A protein surface that mixes greasy side chains with charged ones poses a double problem: a binder has to cover the nonpolar parts while accommodating the charges around them. The site considered here, on a CBS domain-containing protein from Myxococcales, was such a surface, with leucine, methionine and tryptophan lying among arginines and glutamates. The binder was a nanobody. Every structure and every effect on binding described here was predicted by computation, and none was measured.

Target sequence: MDATRVATVMTPFPYHVDAREDLRTAHGMMEQHDIRHLPVMRDGELAGIVSQRELEVAMSLMGERDPELRLPVWAICRRDPRKVELDASIVEVAEMMANEHIGSVLVTRKGKLAGIITTVDICRAFAELLRGNSPPDVVA

Starting nanobody: QVQLQESGGGLVQAGGSLRLSCVASGRSIAGDLMVWFRQAPGKERKFVAAILRTDTFYAESVKGRFTISRDNAKNTVHLQMNSLKPEDTAVYYCHSYDVLRLVGYWGKGTQVTVSS

Residues are numbered sequentially along each chain, not by an antibody scheme. In the starting model, the nanobody's framework and CDR3 lay against the target helix carrying Leu61 and Met62, while CDR2 faced the stretch from target Glu68 to Arg79. Each round edited the working design, the best so far, and was compared with it.

Round 1 changed Leu33 to Phe in CDR1. The leucine had only grazed target Met62, Leu71, Ala75 and Ile76. The variant was predicted to bind far worse and was dropped. It gave no reliable model of the complex, so a poor fit for the rigid ring could only be suspected.

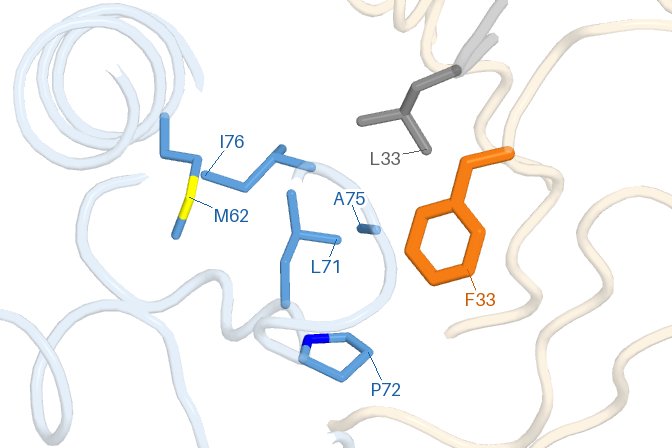
Leu33 to Phe beside target Met62, Leu71, Ala75 and Ile76, with the old side chain gray, the new one orange and target residues blue. Throughout, dashed lines are the polar contacts of just the one model drawn; the description keeps to bonds found in a majority of the models.

Round 2 combined Leu33 to Ser with Phe57 to His in CDR2, where the phenylalanine had rested on target Leu71, Pro72 and Ala75. Predicted affinity fell, and the starting design stayed. The variant could not be placed with confidence. Both edits put polar groups against a nonpolar patch, a plausible cost that could not be divided between them.

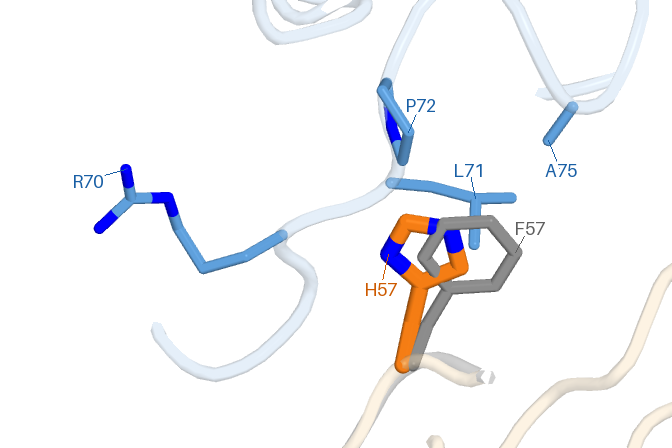
Phe57 to His, overlaid on the earlier pose, near target Arg70, Leu71, Pro72 and Ala75.

In round 3, Phe57 to His was paired with Val99 to Leu in CDR3. The valine had leaned on target Ile76, and the phenylalanine on the patch around target Pro72. The pair was predicted to destabilize the complex greatly and was discarded. With no trustworthy pose, neither edit could be singled out.

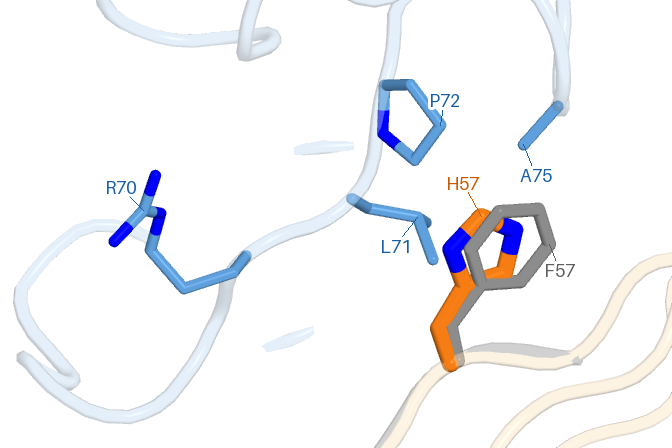
Phe57 to His, superimposed on the earlier pose, with target Arg70, Leu71, Pro72 and Ala75.

Round 4 changed Arg53 to Glu and Asp55 to Glu, both in CDR2. The arginine had sat near the like charge of target Arg79, and the aspartate had just reached target Trp74 and Arg79. Predicted affinity rose sharply, and this became the working design. Glu53 formed a salt bridge with target Arg79, while Glu55 bridged to target Arg42 and Arg79 and hydrogen-bonded to Trp74. Turning repulsion into attraction at this basic patch probably drove the gain, though the edits were not tested apart.

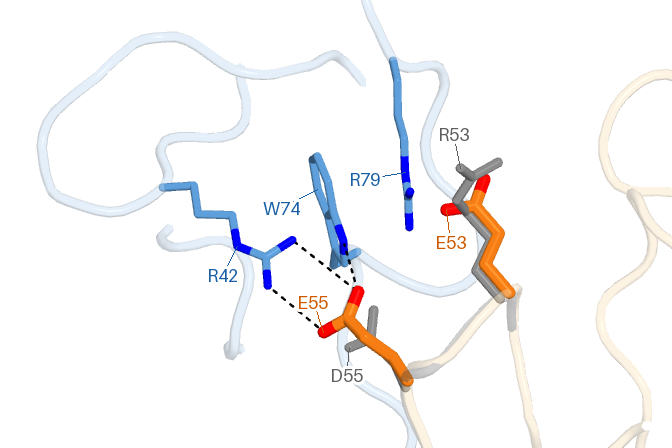
Arg53 to Glu and Asp55 to Glu, facing target Arg42, Trp74 and Arg79.

Round 5 tried Phe57 to Val, removing the ring that covered target Leu71, Pro72 and Ala75. Predicted affinity hardly moved, so Phe57 was retained. Of those partners, valine held only Pro72, while binder Leu52 and Glu55 picked up packing against target Trp74. The ring was apparently dispensable.

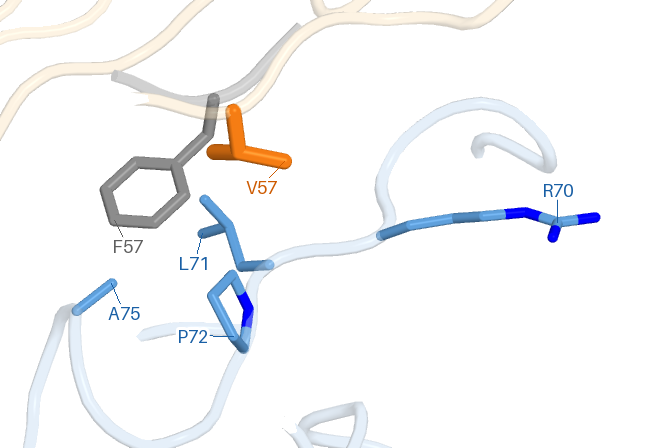
Phe57 to Val beside target Arg70, Leu71, Pro72 and Ala75.

Round 6 made Val99 to Leu and Leu102 to Asn in CDR3. The valine had touched target Ile76, and the leucine had lain along target Arg53, Glu54 and Val57. The predicted effect was strongly negative, and neither edit was kept. No dependable pose emerged. Val99 to Leu had now appeared in two large losses, which cast suspicion on it, but asparagine may also have spoiled the nonpolar contact at position 102.

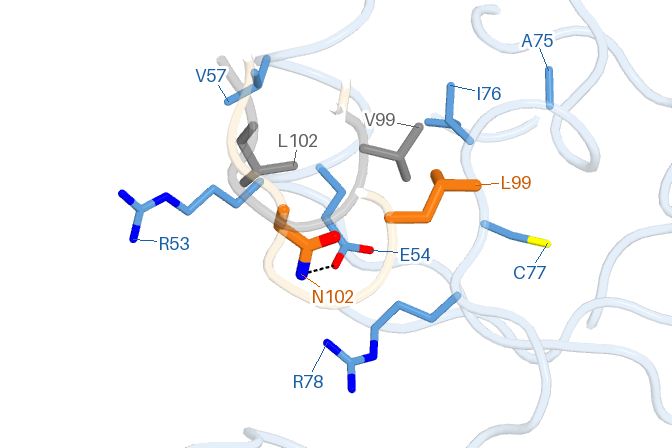
Val99 to Leu and Leu102 to Asn, near target Arg53, Glu54, Val57 and Ala75 through Arg78.

Round 7 joined Leu52 to Glu in CDR2 with Gly104 to Tyr in CDR3. The leucine had contacted target Ala75, and the glycine had brushed target Leu61. This variant was predicted to bind much worse and was set aside. Yet Glu52 made a salt bridge with target Arg79 and a hydrogen bond to Trp74, and Tyr104 met target Val57 and Leu61 and bonded to the backbone of Ala58. These contacts did not explain the loss, although binder Glu55 gave up its bond to target Trp74, and crowding a third carboxylate into the loop may have been costly.

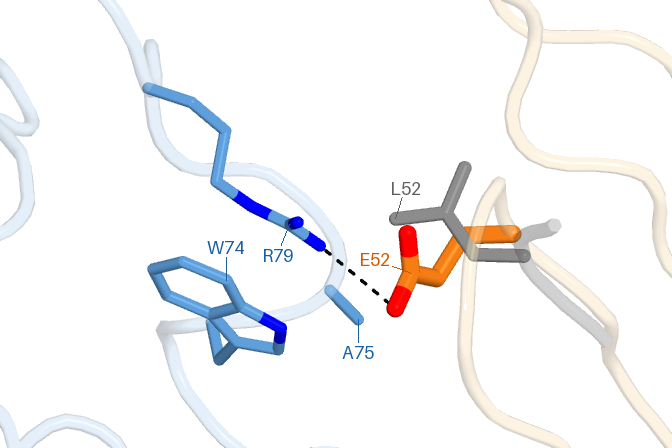
Leu52 to Glu beside target Trp74, Ala75 and Arg79.

In round 8 the only edit was Leu52 to Arg, again replacing the side chain that rested on target Ala75. The variant was predicted to bind better and became the working design. Arg52 hydrogen-bonded to the backbone of target Trp74, Ala75 and Cys77 and lay against Trp74, Ala75 and Arg79. Carbonyl oxygens left exposed at the end of a helix are good partners for a guanidinium group, and such bonds probably outweighed the like charge of target Arg79.

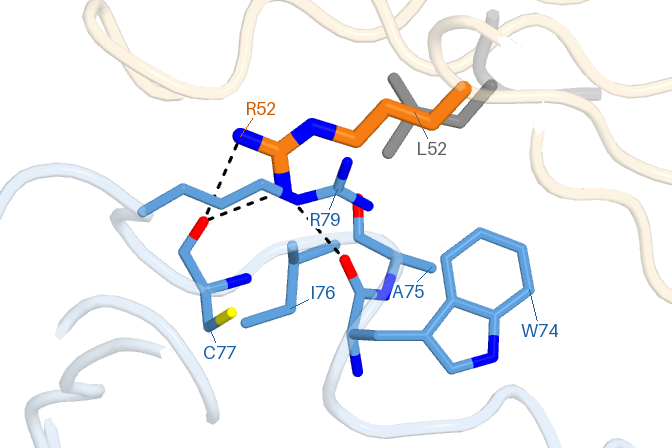
Leu52 to Arg with target Trp74, Ala75, Ile76, Cys77 and Arg79.

Round 9 combined Leu33 to Phe with Thr56 to Gly in CDR2. By now the leucine sat against target Met62 and Ala75, while the threonine skimmed target Trp74. Predicted affinity fell, and both edits were left behind. Phe33 additionally reached target Leu71 and Ile76, and Gly56 made no lasting contact, but binder Arg52 lost its hold on target Trp74. The larger ring may have displaced its neighbors, or glycine may have loosened the loop.

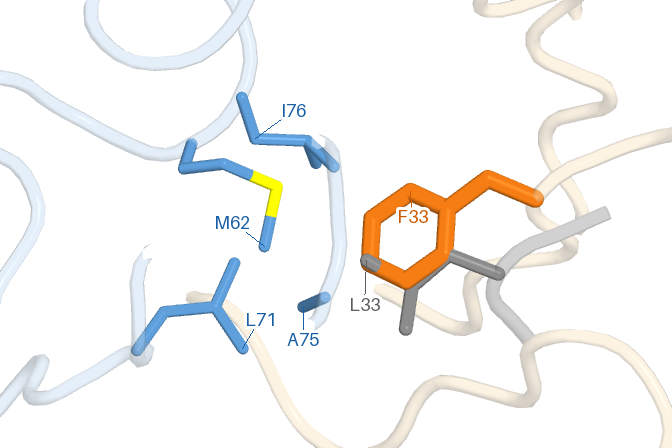
Leu33 to Phe among target Met62, Leu71, Ala75 and Ile76.

Round 10 changed Glu55 to Asp, shortening a side chain that bridged to target Arg42 and Arg79 and lay on Trp74. The predicted effect was neutral, and Glu55 stayed. Aspartate kept all those contacts. Length therefore seemed unimportant here, which suggested that the gain in round 4 owed more to position 53.

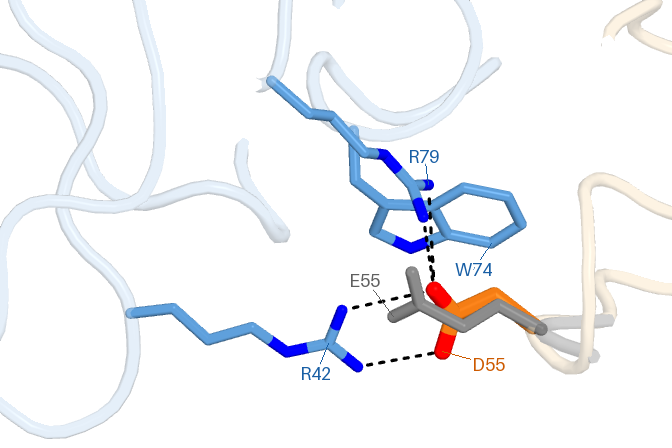
Glu55 to Asp facing target Arg42, Trp74 and Arg79.

Round 11 changed Glu55 to Lys, reversing the charge that paired with target Arg42 and Arg79. The edit was predicted to destabilize the complex and was not adopted. Lysine formed no salt bridge and only brushed target Trp74. Together with round 10, this implied that the negative charge was what mattered.

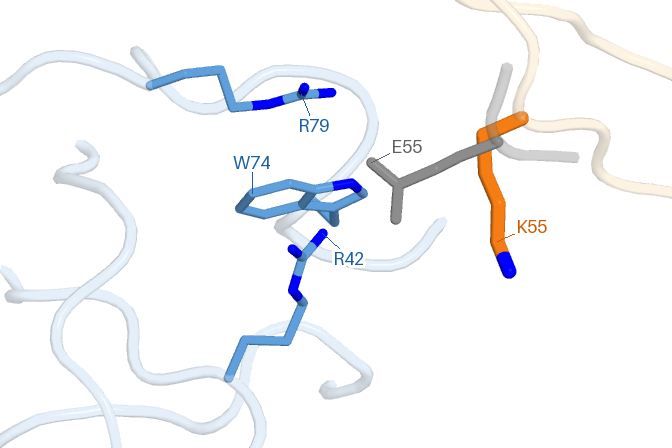
Glu55 to Lys near target Arg42, Trp74 and Arg79.

In round 12, Phe57 to Thr replaced a ring that now spanned target Arg70, Leu71, Pro72 and Trp74. The variant was predicted to bind about as well, and the working design stood. Threonine retained Pro72 and Trp74, so even a small, partly polar residue seemed sufficient.

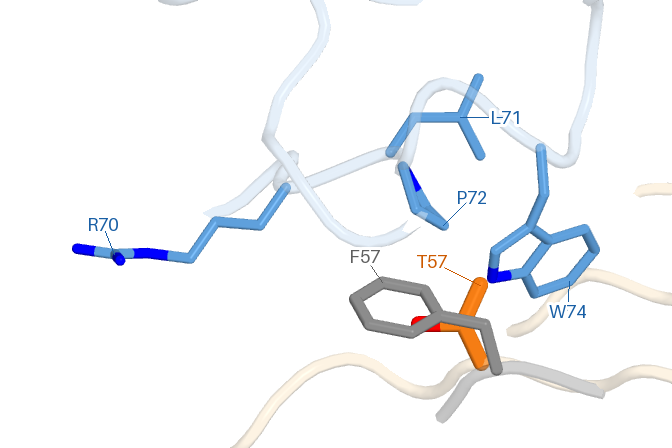
Phe57 to Thr beside target Arg70, Leu71, Pro72 and Trp74.

Round 13 made Arg52 to Ser and Glu55 to Tyr. The arginine had bonded to the backbone of target Trp74, Ala75 and Cys77, and the glutamate had paired with target Arg42 and Arg79. Predicted affinity fell steeply, and the variant was abandoned. Ser52 scarcely reached target Arg79, while Tyr55 lay on target Trp74 and offered Arg42 a hydrogen bond in place of a salt bridge. Losing the backbone bonds and the charge together was the likely cause.

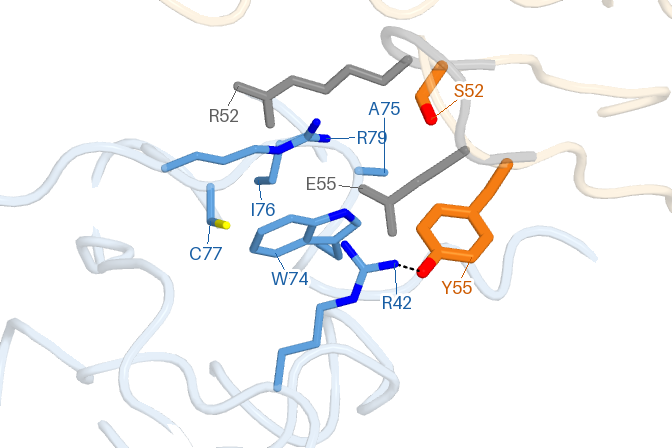
Arg52 to Ser and Glu55 to Tyr, with target Arg42, Trp74 through Cys77, and Arg79.

Round 14 introduced Thr54 to Asp in CDR2 and Gly104 to Asp in CDR3. The threonine had no persistent target partner, and the glycine only grazed target Leu61. Predicted affinity was essentially unchanged, and the edits were not carried forward. Asp54 stayed clear of the target and Asp104 settled against target Leu61. Neither found a positive partner, which may be why the added charge brought nothing.

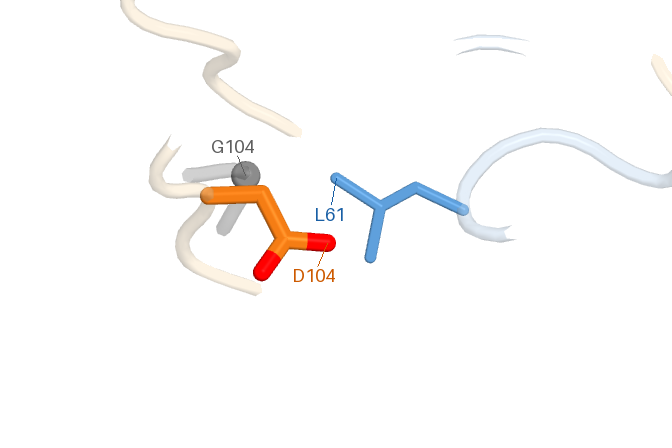
Gly104 to Asp beside target Leu61.

Round 15 tried Phe57 to Met, at the position covering target Arg70, Leu71, Pro72 and Trp74. The predicted effect was negligible, so phenylalanine remained. Methionine lay on target Leu71, Pro72 and Ala75. Like valine and threonine, it preserved the contact with Pro72, perhaps all that this position needed.

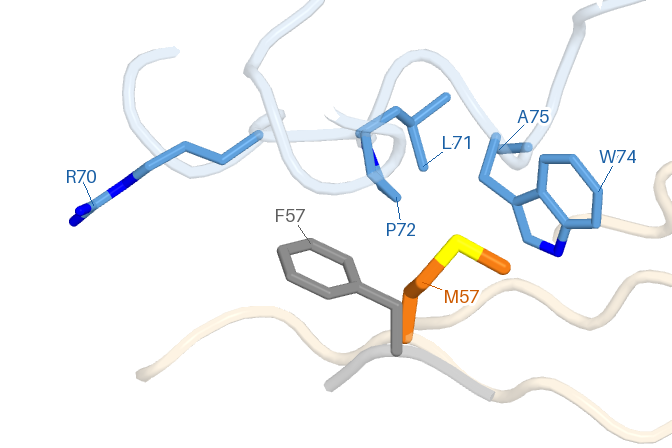
Phe57 to Met with target Arg70, Leu71, Pro72, Trp74 and Ala75.

Round 16 changed Thr56 to Val, where the threonine made only glancing contact with target Trp74. The edit was predicted neither to stabilize nor to destabilize the complex, and it was not kept. Valine, nearly the same shape, touched Trp74 just as lightly, suggesting that the hydroxyl contributed little.

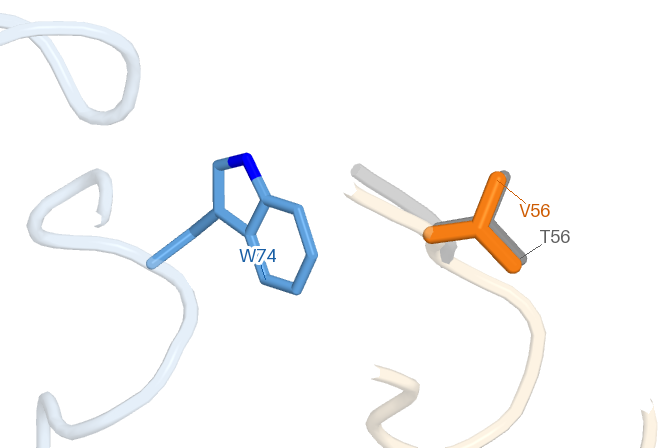
Thr56 to Val near target Trp74.

Round 17 changed Leu102 to Glu in CDR3, where the leucine lay along target Arg53, Glu54 and Val57. The variant was predicted to bind worse, and Leu102 stayed. Glu102 formed salt bridges with target Arg53 and Arg78, but it sat close to the like charge of target Glu54 and lost contact with target Val57. Repulsion and lost nonpolar packing probably cost more than the bridges returned.

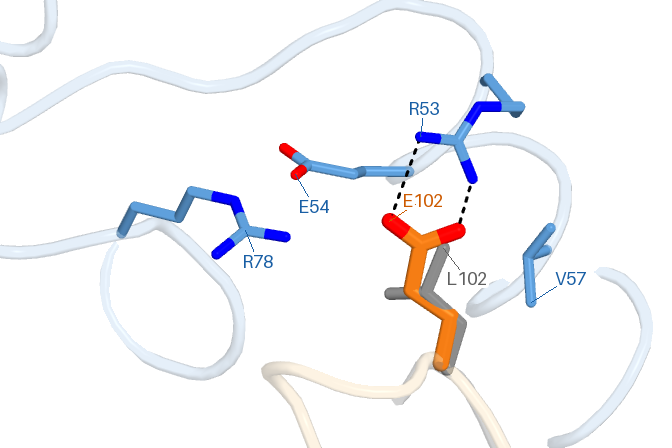
Leu102 to Glu among target Arg53, Glu54, Val57 and Arg78.

The best design overall was that of round 8, carrying Leu52 to Arg, Arg53 to Glu and Asp55 to Glu. It was predicted to bind far better than the starting nanobody, and its interface was modelled with confidence.

Final nanobody: QVQLQESGGGLVQAGGSLRLSCVASGRSIAGDLMVWFRQAPGKERKFVAAIRETETFYAESVKGRFTISRDNAKNTVHLQMNSLKPEDTAVYYCHSYDVLRLVGYWGKGTQVTVSS

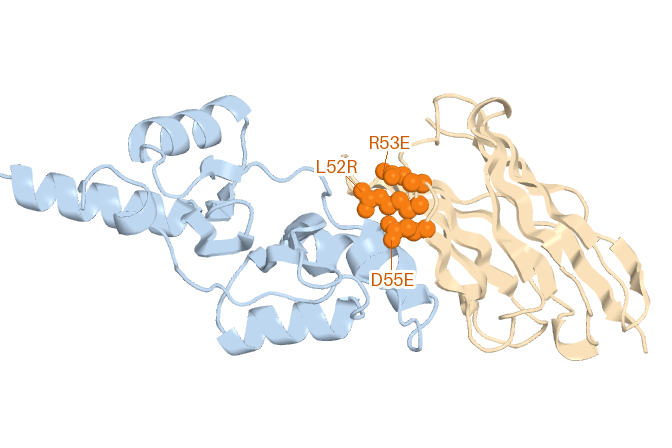
The final complex, with the target pale blue, the nanobody pale orange and the side chains that differ from the start as orange spheres.

The predictions favored a CDR2 matched to the target's basic patch and nearby backbone: glutamate at binder position 53 for target Arg79, either acid at 55 for target Arg42 and Arg79, and arginine at 52 for the backbone of target Trp74, Ala75 and Cys77. Largely nonpolar packing carried the rest, with binder Leu33 on target Met62 and Ala75, Val99 on Ile76 and Leu102 on Val57. Binder Phe37, Phe47, His95 and Tyr97 also contacted the target but were never varied. Position 57 tolerated valine, threonine or methionine, and position 56 accepted valine.

The predictions disfavored lysine at binder position 55, phenylalanine at 33 and glutamate at 102, and argued against the original arginine at 53. Serine at 33, glutamate or serine at 52, tyrosine at 55 or 104, glycine at 56, histidine at 57, leucine at 99 and asparagine at 102 appeared only in losing pairs, so they remained suspect rather than proven harmful. New salt bridges were no guarantee of a predicted gain: charge was favored where it relieved a repulsion, and disfavored where it created one at the expense of nonpolar packing.